# Design review: a minibinder for an MmcQ/YjbR family protein

The target is an MmcQ/YjbR family DNA-binding protein from Bacillota.

Target sequence: MNRNNFINYLQQEYICDVDYPWEKYPDYVVIRRRDNQKWFAGIFAIKGYQLGQDTNEPMDVVNLKCEPDLIPNLIRESGIYPAYHMNKQHWISMDIERYEDIEKLKMLVDMSYRLVGKK

Starting binder: MKELLEKLLDEIKEDYEEGVEEIETADDVQDFYDELAFKYLVLYMDAIVEKAKEQGKNEKQQQKVLDLAHDEAMALGDVLLEEFKEELAAQ

All structures and binding effects here are predictions from modelled interfaces, not measurements.

## Helix 2 and its acidic and aromatic contacts

The first mutant changes the binder's helix 2: D to N at position 27, which has no lasting target contact, and L to R at 43, which rests on target W22. Once these are introduced, the predicted interaction is essentially unaltered, and the starting design remains the incumbent. N27 hydrogen-bonds to target K65 and the K118 backbone, while R43 and the binder's K39 backbone both lose W22. Gains and losses may cancel.

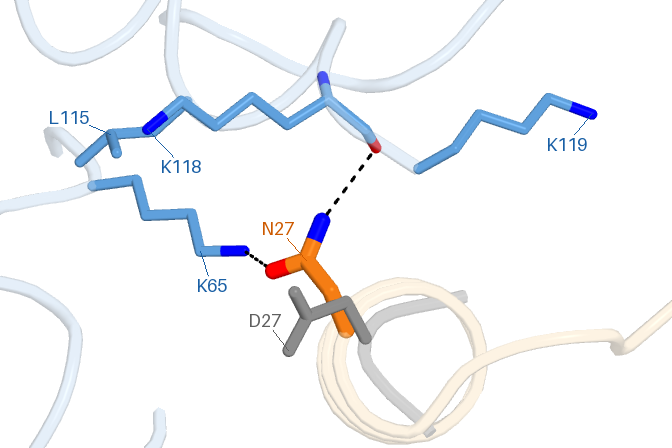
D27N near target K65 and K118, with the old side chain gray, the new one orange and target residues blue. Only one of the repeated predictions is pictured each time, with dashes for its possible hydrogen bonds; the discussion ignores those that don't recur across predictions.

The next mutant tries D to E at the same noncontacting position 27. In the model, this appears neutral and is not kept. The longer acid forms a salt bridge with target K65, perhaps adding little because binder D31 already pairs with that lysine.

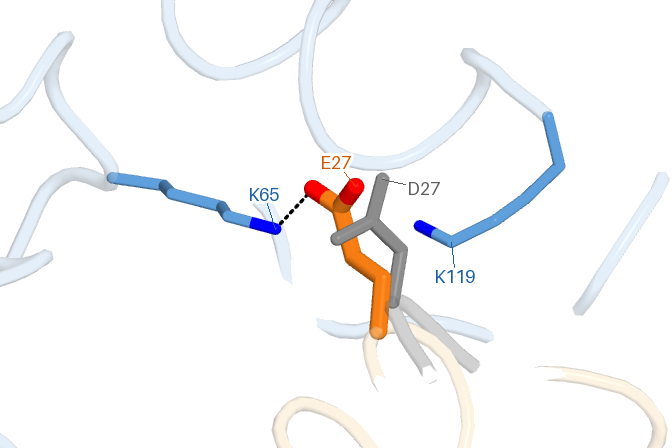
D27E near target K65 and K119.

Binder F38 nestles among target W22, W39, F44, Y84, H85 and M86. With F to L at position 38, the target is predicted to be engaged worse than by the incumbent. No reliable pose emerges, but a smaller, nonaromatic side chain probably underfills this ring-lined pocket.

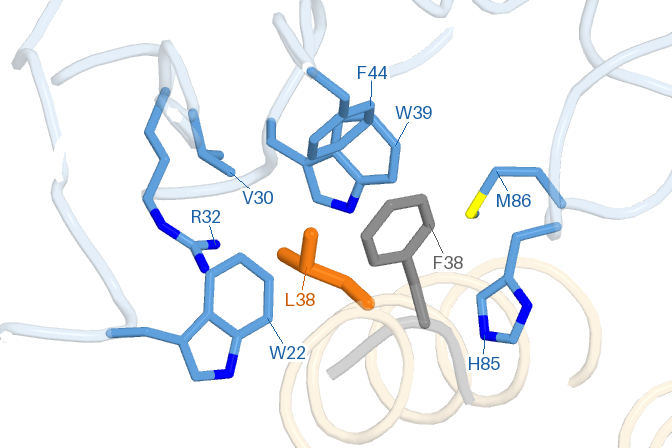
F38L among target W22, W39, F44, H85 and M86.

Next come M to F at position 45, which grazes target H85, and D to A at 46, which lies against target K24, salt-bridges to it and hydrogen-bonds to Y25. This mutant is computed to bind more weakly than the incumbent. Its placement is uncertain. Alanine cannot make those polar bonds, though the added bulk at 45 could also be responsible.

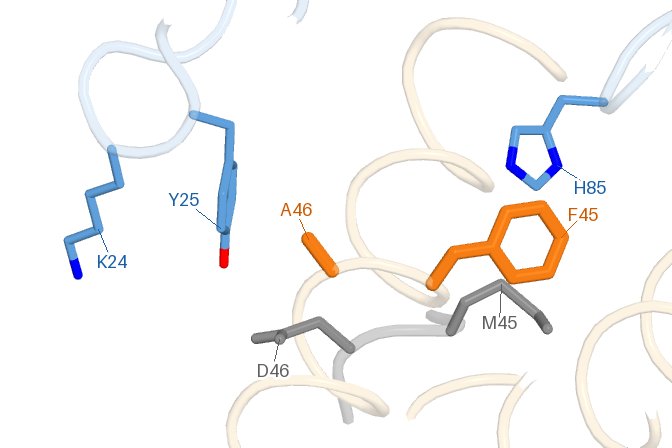
D46A and M45F near target K24, Y25 and H85.

Another mutant pairs D to E at position 31, which salt-bridges to target K38 and K65, with F to I at 38 in the aromatic pocket. I'd call the pair a heavy loser for predicted binding. There is no dependable pose. Isoleucine plausibly fills the pocket poorly, as leucine may, but the longer acid's share is unknown.

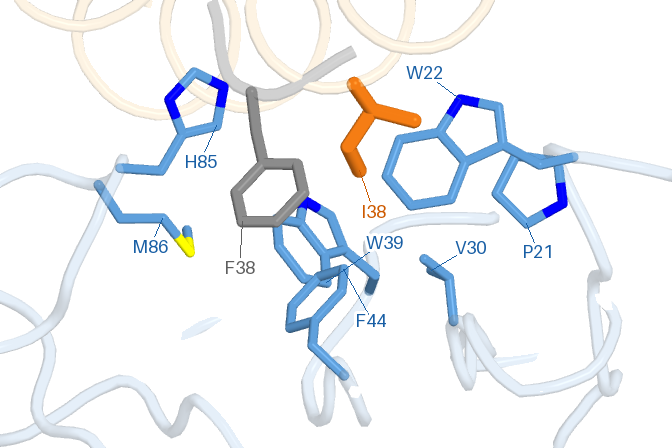
F38I among target W22, W39, F44, H85 and M86.

## Helices 1 and 3 alongside the helix 2 face

Binder E72, in helix 3, makes no steady contact with the target. Once E to L at position 72 is introduced, the predicted interaction strengthens greatly, and this mutant becomes the incumbent. L72 makes none either, but binder M45 now packs against target Y25, and binder H70 meets target M86 and hydrogen-bonds to K88. The effect seems indirect: leucine may stabilize the helix or adjust how the bundle sits.

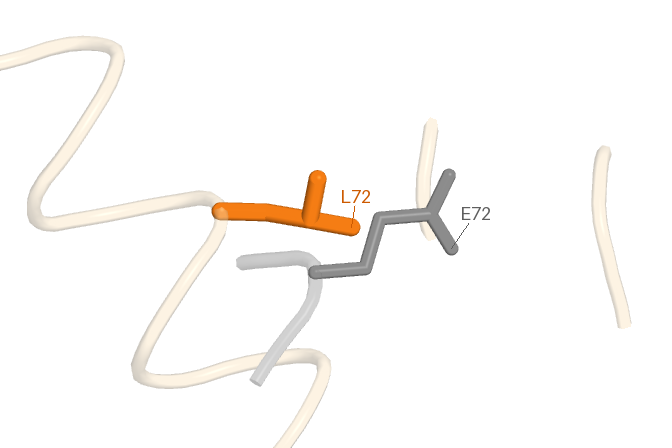
E72L, with no target residue close enough to draw.

The following mutant has D to P at position 31, D to G at 46, E to D at 59 and Q to F at 63. In the incumbent, D31 pairs with target K38 and K65, D46 bonds to Y25, E59 has no regular partner, and Q63 leans on Y49. Together the substitutions appear to compromise predicted binding severely. The model finds no convincing pose. Proline and glycine both tend to destabilize helices, and here they also remove interacting acids.

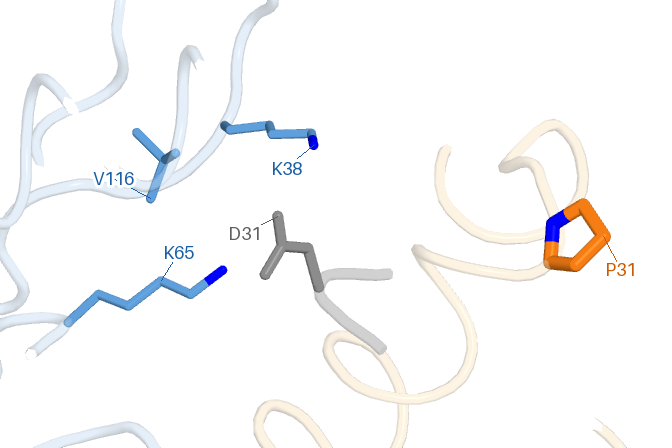
D31P laid onto the earlier design's pose, near target K38, K65 and V116.

Binder L8, in helix 1, has no persistent target contact. With L to M at position 8, the modelled target is engaged about as well as by the incumbent, which stays. Methionine also makes no contact, consistent with a conservative swap outside the interface.

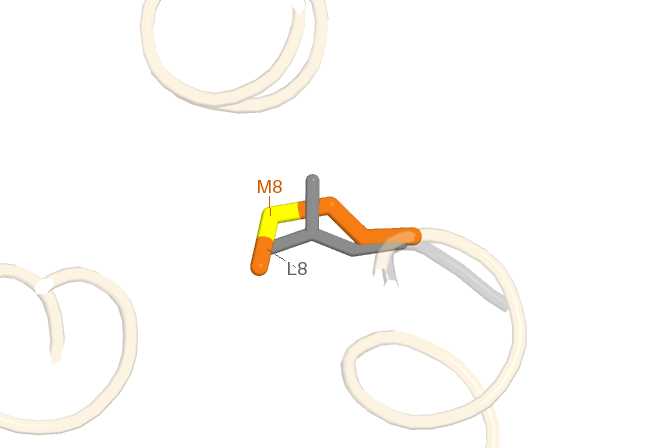
L8M, with no target residue close enough to draw.

## The W22 pocket and the K38 and W91 patch

One mutant combines F to Y at position 38 in the pocket, V to E at 42 against target W22, Y25 and Y28, L to A at 43 against W22, and L to M at 66, which brushes H85. It is predicted to bind far more weakly than the incumbent. Binder Y38 keeps the pocket contacts, but E42 trades aromatic packing for hydrogen bonds to target Y84 and H85. A43 and M66 lack steady contacts, and hydrogen bonds from binder E35 to target W39 and from the binder's K39 backbone to W22 disappear. A charge at the hydrophobic position 42 is a plausible, untested culprit.

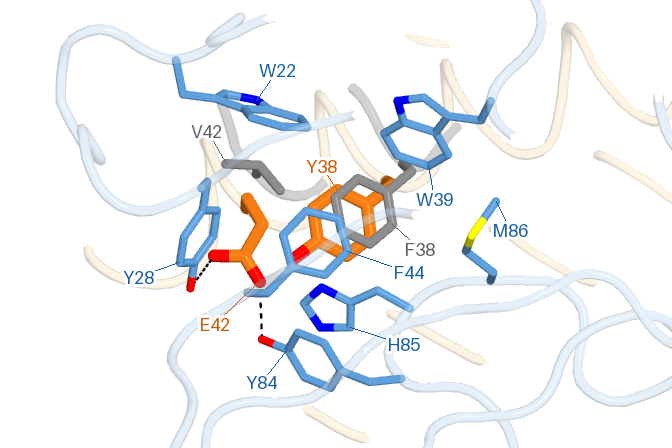
F38Y and V42E among target W22, Y28, W39, F44, Y84 and H85.

The next substitutions are D to R at position 31, L to D at 41, L to F at 43 and M to V at 74. The old residues touch target K38 and K65, H85, W22 and N87, respectively. I'd call this set a major loser for modelled binding. No trustworthy pose results. Arginine facing lysines should be repelled, and aspartate is a poor stand-in for leucine packing, though neither effect is isolated.

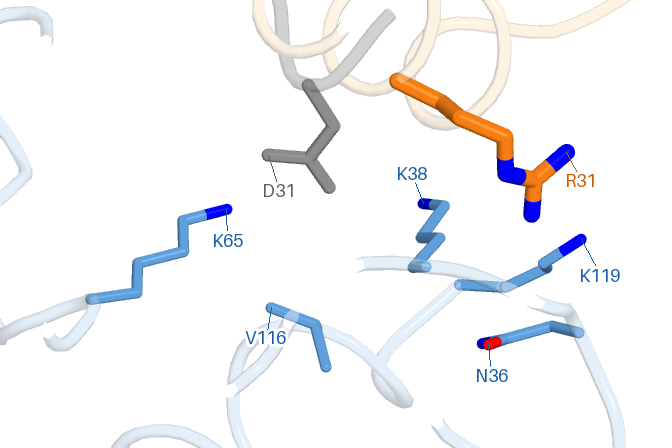
D31R laid onto the earlier design's pose, near target K38, K65 and K119.

Binder D28 salt-bridges to target K38, while binder D34 touches target N87 and hydrogen-bonds to W91. Once D to Q at position 28 and D to Y at 34 are introduced, the predicted interaction weakens sharply. The pose is unresolved; lost charge pairing or a bulky ring in a small polar site could each explain the drop.

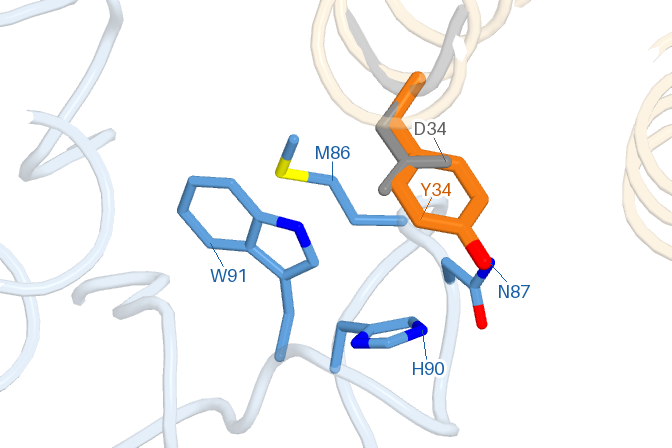
D34Y laid onto the earlier design's pose, near target N87, H90 and W91.

Another mutant takes D to N at position 34 (beside target N87 and W91), E to Y at 35 (bonded to R32 and W39), L to F at 43 (on W22) and D to M at 46 (bonded to Y25). By the prediction, the combination appears to compromise binding badly. It cannot be placed reliably. Stripping several acids from helix 2 probably undoes its polar anchoring.

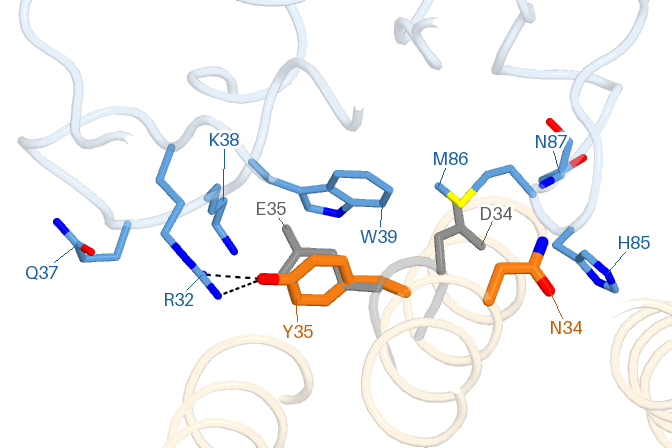
E35Y and D34N near target R32, K38, W39 and N87.

## Helix 3 and the margins of helix 2

L to M at position 8 returns, with K to Q at 39, K to R at 60 and D to N at 78. Of the old residues, only K39 has a steady contact, a backbone hydrogen bond to target W22. With these in place, the target is predicted to be engaged better, and all are carried into the new incumbent.

Q39 packs against target W22 and W39, and R60 lies on Y49 and salt-bridges to D54. Binder Q63 gains hydrogen bonds to target Q50 and H85, and binder H70 bonds to the M86 backbone instead of K88. Binder L43 leaves W22, while M8 and N78 have no target partners. Since the change at 8 is neutral alone, Q39 and R60 are likelier contributors, but their effects cannot be separated.

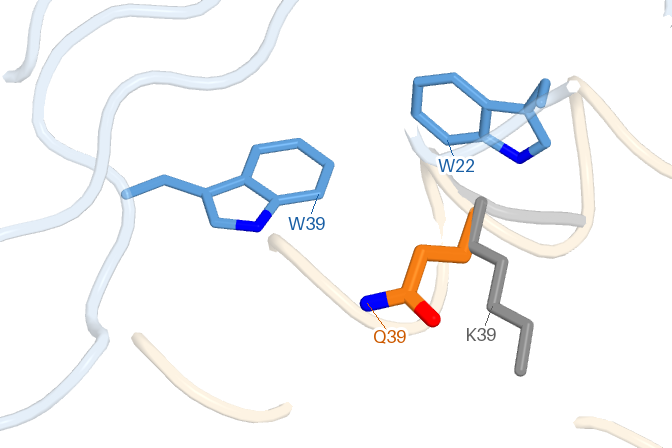
K39Q beside target W22 and W39.

Next are L to K at position 43 and L to V at 76, neither of which steadily touches the target in the incumbent. This mutant is computed to bind more strongly and becomes the incumbent. The new side chains also lack contacts, but binder L66 settles against target H85, and binder H70 moves its hydrogen bond from the M86 backbone to that of H85. Helix 3 may be reseating; the contacts do not show which substitution matters.

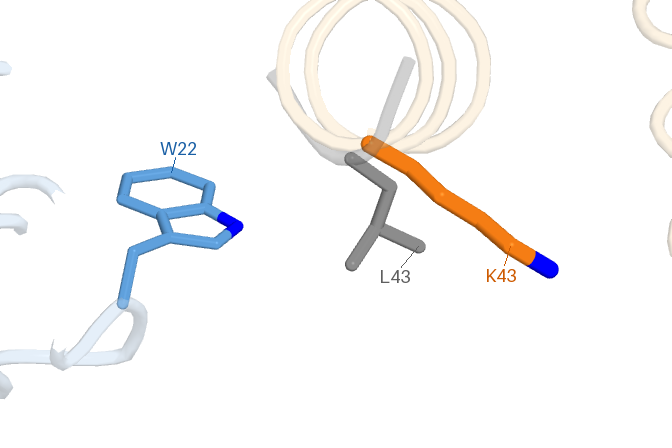
L43K near target W22.

## The polar positions around the pocket

A further mutant has Q to E at position 30 (on target H90), D to E at 31 (paired with K38 and K65), F to L at 38 (in the pocket) and E to F at 59 (on Y49). I'd call it a big loser for predicted binding. E30 hydrogen-bonds to target N87 and H90, E31 keeps the salt bridges and adds the G117 backbone, and F59 stays on Y49. L38, however, holds only target W22, W39 and F44, losing Y28, Y84 and H85. Binder D34 releases target W91, and binder Q63 and L66 leave H85, although Q63 gains Y84 and binder D67 gains H85. As leucine at 38 also loses alone, the new polar bonds probably cannot offset an underfilled pocket.

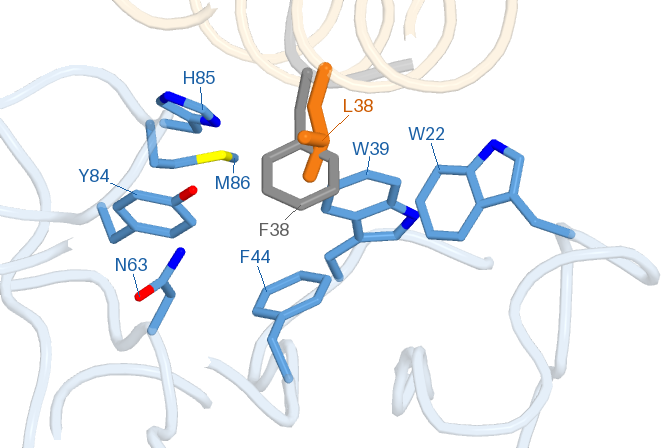
F38L among target W22, W39, F44, Y84 and H85.

Then come D to N at position 28, D to M at 46, E to D at 59 and R to M at 60. D28, D46 and R60 salt-bridge to target K38, K24 and D54, respectively; D46 also bonds to Y25, and E59 and R60 rest on Y49. Once these are introduced, the modelled interaction weakens markedly. N28 keeps a hydrogen bond to target K38 and M60 stays on Y49, but M46 and D59 only skim Y25 and Y49. Binder F38 loses target Y28, and binder Q63 and L66 lose H85. The missing salt bridges are a likely cause.

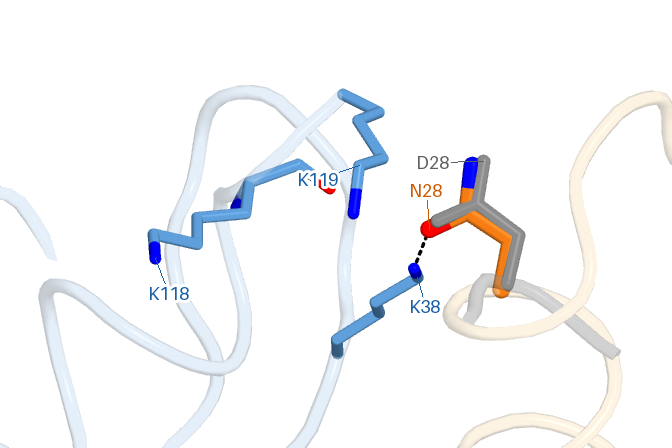
D28N near target K38, K118 and K119.

Binder E35 salt-bridges to target R32, packs on W39 and bonds to its backbone, while binder L41 rests on target H85. Per the model, E to K at position 35 with L to F at 41 appears to compromise binding, so the incumbent stays. K35 keeps the W39 contacts and touches W91 but loses R32, and F41 remains on H85. Binder D31 loses target K38, and binder D34 its bond to W91. Reversing a charge in this basic patch probably unsettles its neighbours.

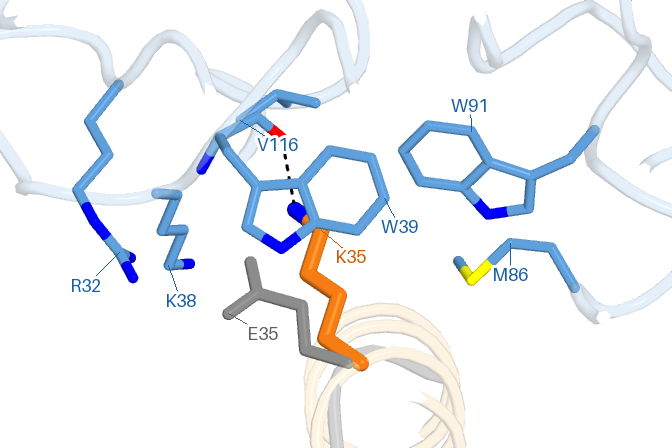
E35K near target R32, K38, W39 and W91.

## What this target wants

The best design has M8, Q39, K43, R60, L72, V76 and N78. It is predicted to bind far better than the start, with a confidently modelled interface.

Final binder: MKELLEKMLDEIKEDYEEGVEEIETADDVQDFYDELAFQYLVKYMDAIVEKAKEQGKNERQQQKVLDLAHDLAMAVGNVLLEEFKEELAAQ

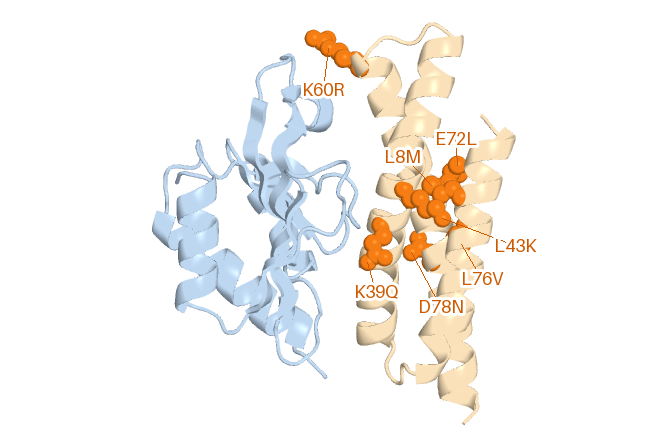
The final complex, with the target pale blue, the binder pale orange and side chains that differ from the start as orange spheres.

The predictions favor phenylalanine at binder position 38, in the aromatic pocket around target W22, W39 and F44, with hydrophobic L41, V42 and M45 nearby. They favor keeping helix 2's acids: D28 and D31 for target K38 (D31 also for K65), D34 for N87 and W91, E35 for R32, and D46 for K24 and Y25. Evidence for those acids comes from combined substitutions, so their individual worth is uncertain.

On helix 3, the favored design sets R60 against target Y49 and D54, polar Q63 against Q50 and H85, and L66 and H70 against H85. Leucine at 72 is the only isolated predicted gain, despite making no steady target contact. The predictions argue against smaller aliphatic residues at 38 and, more tentatively, against acids at 41 or 42, positive charges at 31 or 35, and proline or glycine within helix 2.